Engineer: The target is a DUF3168 domain-containing protein from Pseudomonadota.

Target sequence: MATLQDSGRIALAKAIAAQPLYMAYGRGLPAWDATPEPEPTTATTLVDEIGRRLVTAVQYVVPHAGGEIELPDGSRYTASAQPSKWLHARWTFDYADAAGETVREIGVFIGGAMQAGLPAGQRYFDAAQVAQPGDFYTMERVVAFVRSASTRQVQEFVLPF

Starting minibinder sequence: NSLSPDEPFIDENGNLRLHYRVTWEFRDPKTGKIILEIIMPGQSEQKKGKYSAIFIKDGKITRVKAEIVFKDGKSKIIVYDLDDKIIDVLPLN

Computed backbone of the complex, before any changes:
Amino acid sequence: MATLQDSGRIALAKAIAAQPLYMAYGRGLPAWDATPEPEPTTATTLVDEIGRRLVTAVQYVVPHAGGEIELPDGSRYTASAQPSKWLHARWTFDYADAAGETVREIGVFIGGAMQAGLPAGQRYFDAAQVAQPGDFYTMERVVAFVRSASTRQVQEFVLPF
Amino acid sequence: NSLSPDEPFIDENGNLRLHYRVTWEFRDPKTGKIILEIIMPGQSEQKKGKYSAIFIKDGKITRVKAEIVFKDGKSKIIVYDLDDKIIDVLPLN
Repeated sequence: MATLQDSGRIALAKAIAAQPLYMAYGRGLPAWDATPEPEPTTATTLVDEIGRRLVTAVQYVVPHAGGEIELPDGSRYTASAQPSKWLHARWTFDYADAAGETVREIGVFIGGAMQAGLPAGQRYFDAAQVAQPGDFYTMERVVAFVRSASTRQVQEFVLPF
Repeated sequence: NSLSPDEPFIDENGNLRLHYRVTWEFRDPKTGKIILEIIMPGQSEQKKGKYSAIFIKDGKITRVKAEIVFKDGKSKIIVYDLDDKIIDVLPLN
């Protein structure tokens, strides 16, 4: 069996960090509120995409007992100035993003591109504004929640490589 | 000893999963000030239940619990004190 080397895993993290990362919210199907369906492994899209948010921040991190980034299991990380095997990615859905929509799916896309002619600095895009969808990396089907104009949501992953 | 949630794991259906964190910041629609911050695990851990939260009222920061409820196409946040008594209900319109 071949053993993954740290330098190769760092190269993978660098390759992902060099691309735009989008998090998408989707409506799913209202029927899932009564009869949930499990996540697929072969999908390339969300069932009914509302829109997507360009990553707010990406940084290399390393495990650290006193680190400033804590995940729900209690593991902790700190920022690294050097490339590492871990990327901390943050998507901030601001008050207006998907406001009034009911969300049942969340997905992450690697790469992709938005339609030309959009305002400079726009970071949240309606599904119709997506020109190239990128590669569907991960997804979840969630208990439905309403996006409120009073709520900002910060989604954070530590992606291991 | 906790699992390492930054590592992929195999769920009960055989799918590779990643843990993640979501933070909800709720602002009072009347004042525009943030009055509640909820830190939750990702979807695979978002079960019926209460999550640790910070309630900000009249300049005071209080440790509380929060529950997000979806029913009849609407969401609300139920705020509990640490003794599980309801102290506020915040509609998400």

Analyst: Every structure and effect on binding here is a computer prediction, not a measurement.

Engineer: What does tyrosine in place of the binder's Arg27 do?

Analyst: This strand arginine lies against the target's Tyr95 and Ser150 and hydrogen-bonds to the backbones of Ala149 and Ser150. The candidate ranks worse than the start. Tyrosine keeps the packing but loses those hydrogen bonds, which probably explains the drop.

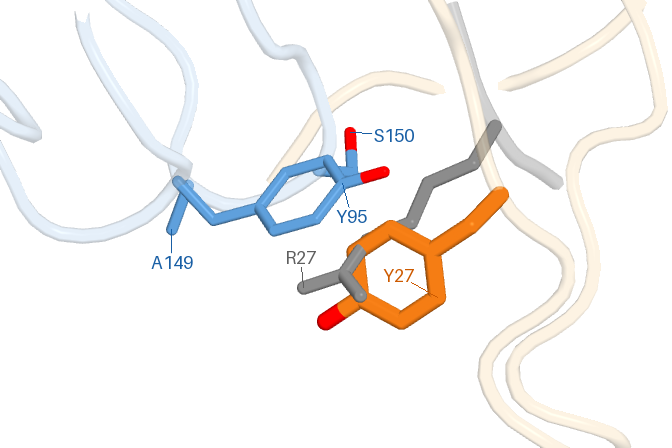
Tyrosine (orange) in place of Arg27 (gray), with target Tyr95, Ala149 and Ser150 in blue. Throughout, dashed lines are the polar contacts of just the one model drawn; the discussion ignores those that don't recur across predictions.

Engineer: And glycine in place of Glu7?

Analyst: Glu7 sits in a binder loop with no lasting target contact. The replacement is predicted to strengthen binding, so this becomes the current lead. Glycine makes no lasting contact either, leaving the gain unexplained.

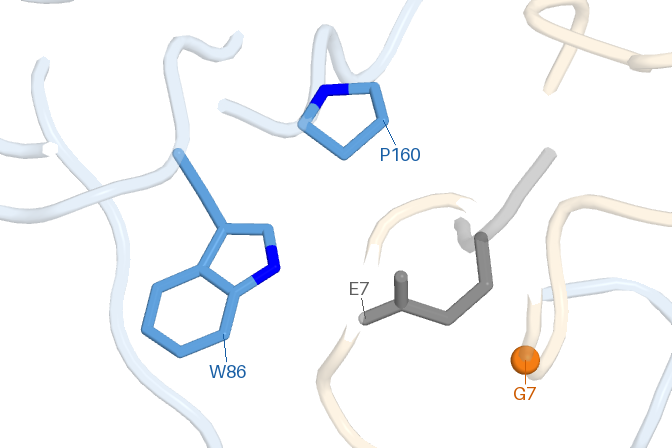
Glycine in place of Glu7, with target Trp86 and Pro160.

Engineer: What about arginine in place of Lys74, with alanine in place of Ser75?

Analyst: On this binder strand, Lys74 grazes target Val146, while Ser75 rests against it and hydrogen-bonds to its backbone. The pair ranks far worse than the current lead. Neither new residue holds a target contact, and binder Phe70 leaves target Thr102 and Val146. Losing serine's hydroxyl may matter, but either replacement could be responsible.

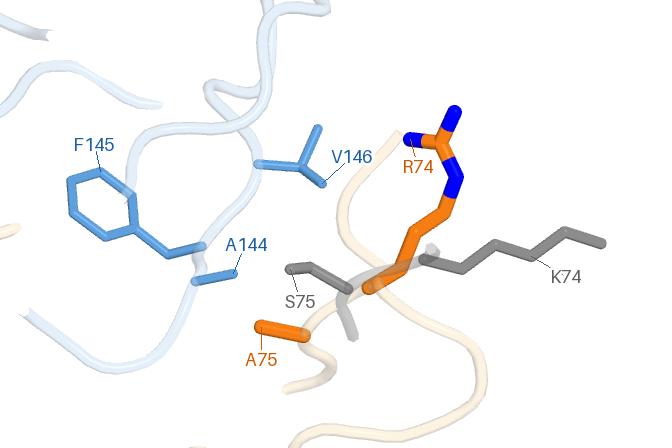
Arginine in place of Lys74 and alanine in place of Ser75, with target Ala144, Phe145 and Val146.

Engineer: And phenylalanine in place of Lys74, alone?

Analyst: The lysine has only that glancing contact with target Val146. This candidate comes out far behind in the prediction. Phenylalanine finds no steady partner, binder Trp24 loses target Phe145, and binder Phe70 loses target Thr102 and Ala144. The harm seems indirect, through disturbed packing elsewhere.

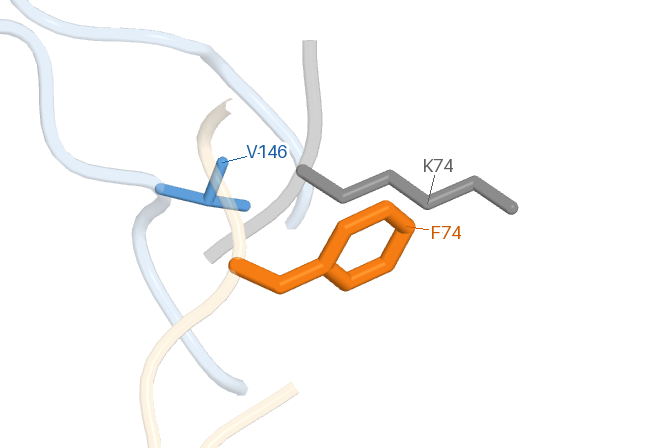
Phenylalanine in place of Lys74, with target Val146.

Engineer: How does asparagine in place of Arg27 fare?

Analyst: Arginine spans the target's Tyr95, Ala149 and Ser150. The replacement is predicted to weaken binding greatly. Asparagine touches and hydrogen-bonds to Tyr95 and keeps the backbone pairing with Ser150, but binder Phe26 and Phe70 lose packing. Like tyrosine, it misses the target's Ala149 backbone, suggesting that arginine's long, flexible reach matters.

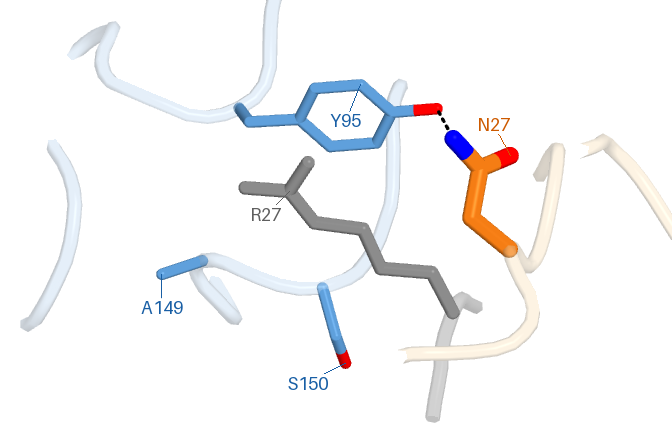
Asparagine in place of Arg27, with target Tyr95, Ala149 and Ser150.

Engineer: What of leucine in place of Phe70, plus alanine in place of Ser75?

Analyst: The binder's Phe70, on a strand, covers target Thr102, Ala144 and Val146, and its Ser75 bonds to that valine's backbone. The candidate ranks far worse. The binder shifts position, neither new residue stays in contact, and its Trp24 and Phe26 lose packing. Removing ring and hydroxyl together may release this patch, though their effects can't be separated.

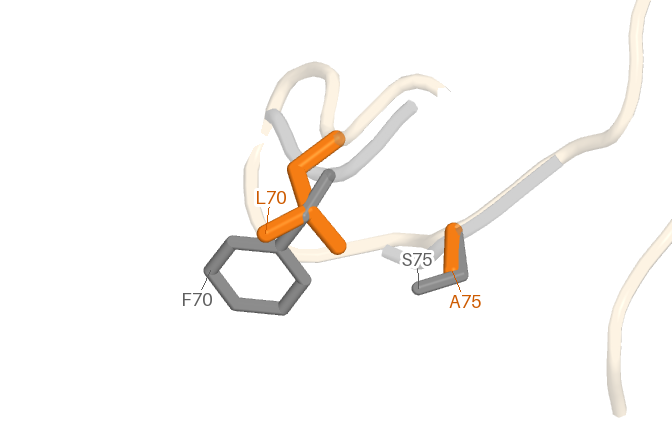
Leucine in place of Phe70 and alanine in place of Ser75, with the old binder overlaid on the new pose.

Engineer: And phenylalanine in place of Leu18?

Analyst: This loop leucine nestles among target Thr138, Phe157, Leu159 and Pro160, pairing backbones with Val158. The replacement comes out behind in the prediction. The ring keeps that packing but loses the backbone bond, and binder Ser75 lets go of target Val146. The extra bulk may push the loop out of alignment.

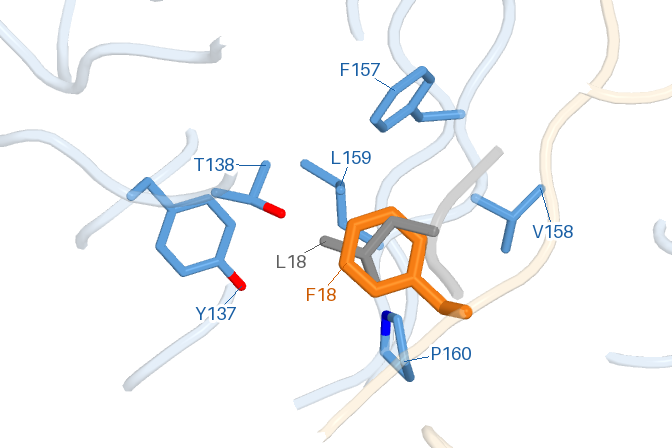
Phenylalanine in place of Leu18, with target Thr138 and Phe157 through Pro160.

Engineer: What happens with asparagine in place of Tyr20?

Analyst: This loop tyrosine touches target Ile69, Glu70, Leu71, Glu156 and Phe157, with a backbone bond to Glu156. The candidate ranks about the same and isn't kept. Asparagine retains target Phe157 and hydrogen-bonds to Glu140, while binder Gln43 bonds to target Gln155. New polar contacts may offset the lost packing.

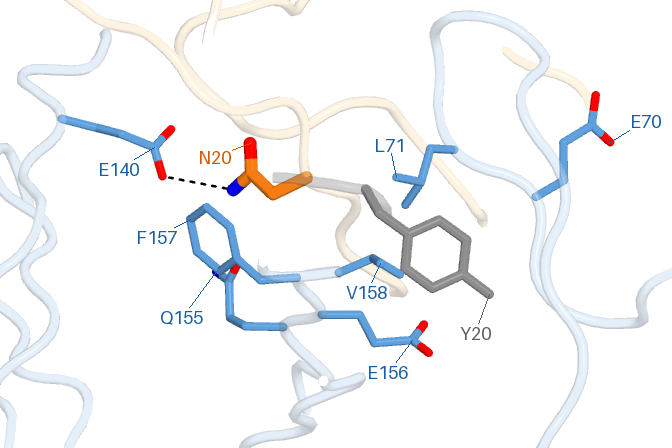
Asparagine in place of Tyr20, with target Glu70, Leu71, Glu140, Glu156 and Phe157.

Engineer: And phenylalanine in place of Arg21?

Analyst: This strand arginine meets target Glu156 through packing, a salt bridge and backbone pairing. The candidate comes out ahead in the prediction and becomes the current lead. Phenylalanine gives up the salt bridge, keeps the rest and adds target Leu71 and Pro72, a nonpolar surface that probably suits a ring. Binder Gln43 and Glu45 also gain contacts, although Phe26, Phe70 and Ser75 lose some.

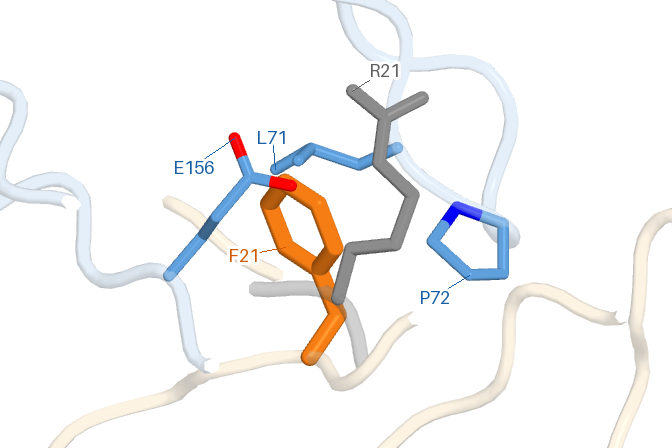
Phenylalanine in place of Arg21, with target Leu71, Pro72 and Glu156.

Engineer: How about isoleucine in place of Pro8?

Analyst: This loop proline just brushes target Pro160. The replacement is predicted to weaken binding. Isoleucine settles against Pro160, but binder Phe21 loses target Pro72, and binder Gln43 and Glu45 also lose contacts. Proline's rigidity may help seat the binder.

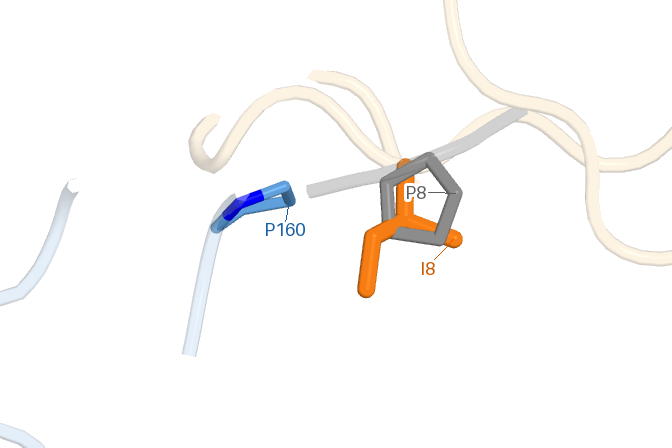
Isoleucine in place of Pro8, with target Pro160.

Engineer: And aspartate in place of Glu45, with glutamine in place of Phe70?

Analyst: Glu45, in a binder loop, touches target Pro36 and Val143 and pairs backbones with Arg141. Binder Phe70 now lies against target Asp33, Thr102 and Ala144. The pair ranks far worse. Aspartate holds no contact, while glutamine touches only target Asp33 and Val143. The shorter acid, the missing ring or both could be the cause.

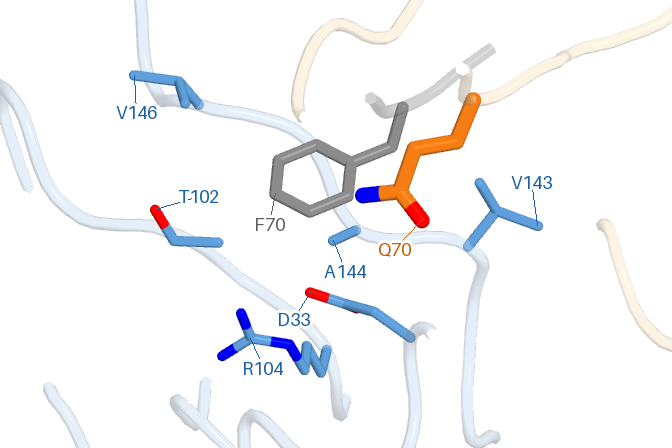
Glutamine in place of Phe70, with target Asp33, Thr102, Val143 and Ala144.

Engineer: What about histidine in place of Ser2, with phenylalanine in place of Gln43?

Analyst: Both sit in binder loops. Ser2 has no regular partner, while Gln43 leans on target Val143 and pairs with its backbone. The candidate falls far behind in the prediction. No reliable arrangement of the complex emerges, so contacts can't say which replacement matters.

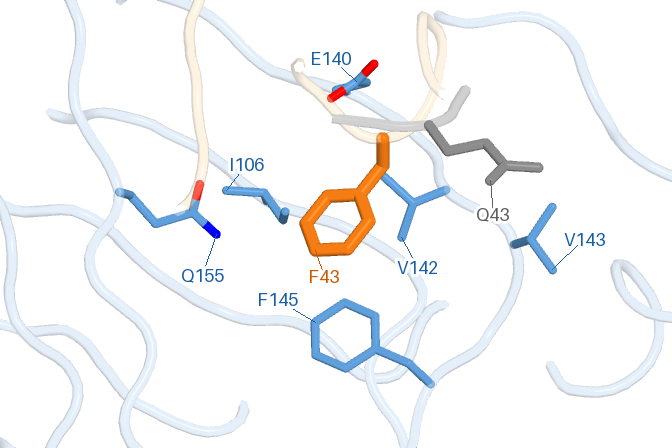
Phenylalanine in place of Gln43, with target Val142, Val143 and Phe145.

Engineer: And leucine in place of Ala53?

Analyst: This strand alanine has no persistent target contact. The replacement is predicted to weaken binding sharply. Leucine has none either, but binder Gln43 and Glu45 lose their backbone pairing with target Val143 and Arg141, despite new contacts from Gln43. The larger side chain may distort the binder and displace that loop.

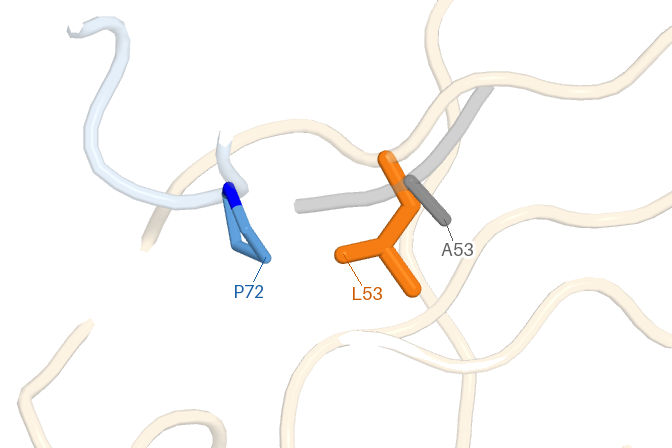
Leucine in place of Ala53, with target Pro72.

Engineer: What of arginine in place of Tyr20, with glutamine in place of Ile68?

Analyst: In the current lead, Tyr20 hydrogen-bonds to target Glu140 and rests against it and Phe157. Ile68, on a binder strand, touches target Val143. The candidate ranks better and takes over as the current lead. Arginine forms a salt bridge with target Glu140, hydrogen-bonds to Gln155 and lies along Ile106 and Phe157, while glutamine keeps Val143. Glu140 also gains a hydrogen bond from binder Ser44 and loses its salt bridge with binder Arg17. Arginine's charge and length plausibly suit this site, but neither replacement is tested alone.

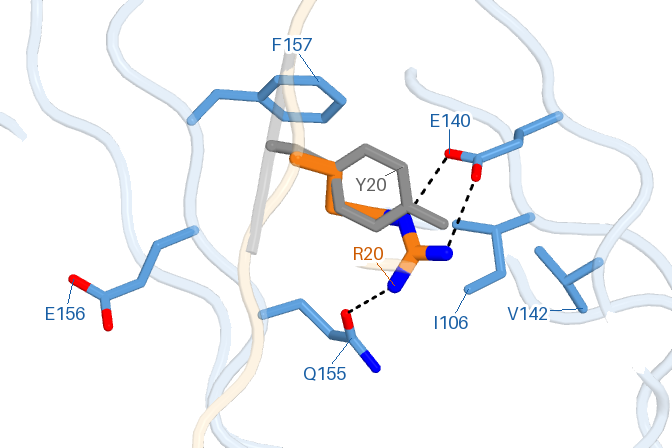
Arginine in place of Tyr20, with target Ile106, Glu140, Gln155 and Phe157.

Engineer: And tyrosine in place of Ser4, with tyrosine in place of Phe70?

Analyst: Ser4, in a binder loop, lacks a stable target contact, and Phe70 still meets target Asp33, Thr102 and Ala144. The pair comes out about level in the prediction and isn't kept. Binder Tyr4 finds no steady partner and Tyr70 keeps the same packing, suggesting that either ring fits.

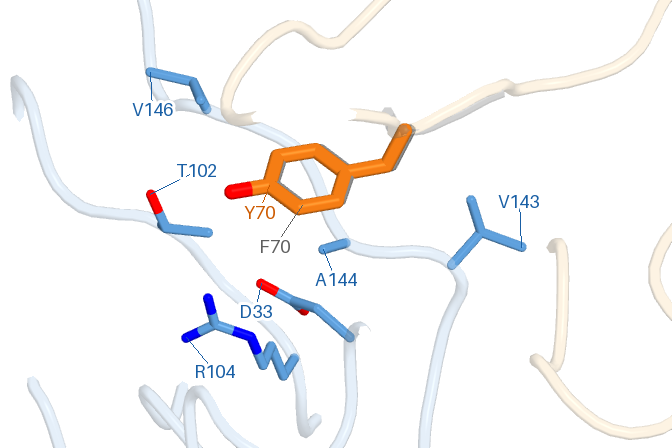
Tyrosine in place of Phe70, with target Asp33, Thr102 and Ala144.

Engineer: Which design is best overall?

Analyst: The one with glycine in place of Glu7, arginine in place of Tyr20, phenylalanine in place of Arg21 and glutamine in place of Ile68. It ranks far better than the start, with a confidently predicted interface.

Its sequence: NSLSPDGPFIDENGNLRLHRFVTWEFRDPKTGKIILEIIMPGQSEQKKGKYSAIFIKDGKITRVKAEQVFKDGKSKIIVYDLDDKIIDVLPLN

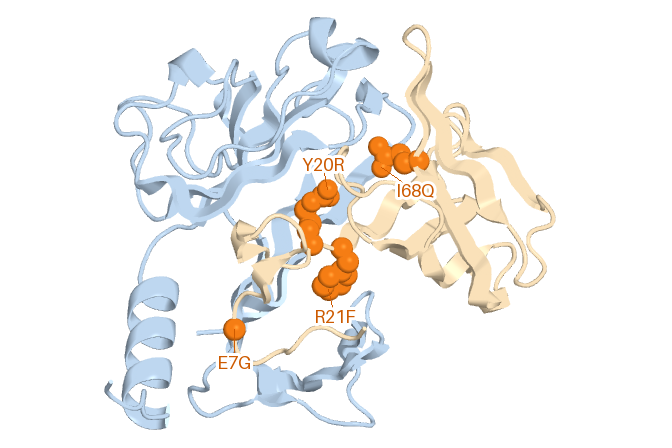
The final complex, with the target pale blue, the binder pale orange and the changed side chains as orange spheres.

Engineer: What does this target want from a binder?

Analyst: The predictions favor a binder strand, residues 21 to 27, pairing backbones with the target from Glu156 back to Ser150. They prefer phenylalanine at 21, against target Leu71 and Pro72, and arginine at 27, reaching the target's Ala149 backbone. In between, the untested binder Trp24 and Glu25 meet target Phe145 and Arg152, respectively. Leucine is favored over phenylalanine at 18, and arginine at 20, facing target Glu140, does well alongside glutamine at 68.

Around that strand, the predictions favor keeping binder Gln43 and Glu45 paired with the target backbone, an aromatic ring at 70 and serine at 75, though replacements at these positions come only in pairs. They also favor glycine at 7, for no evident reason. They disfavor leucine at 53, phenylalanine at 74 and isoleucine at 8, where the original residues hardly meet the target, yet replacing them appears to cost contacts elsewhere.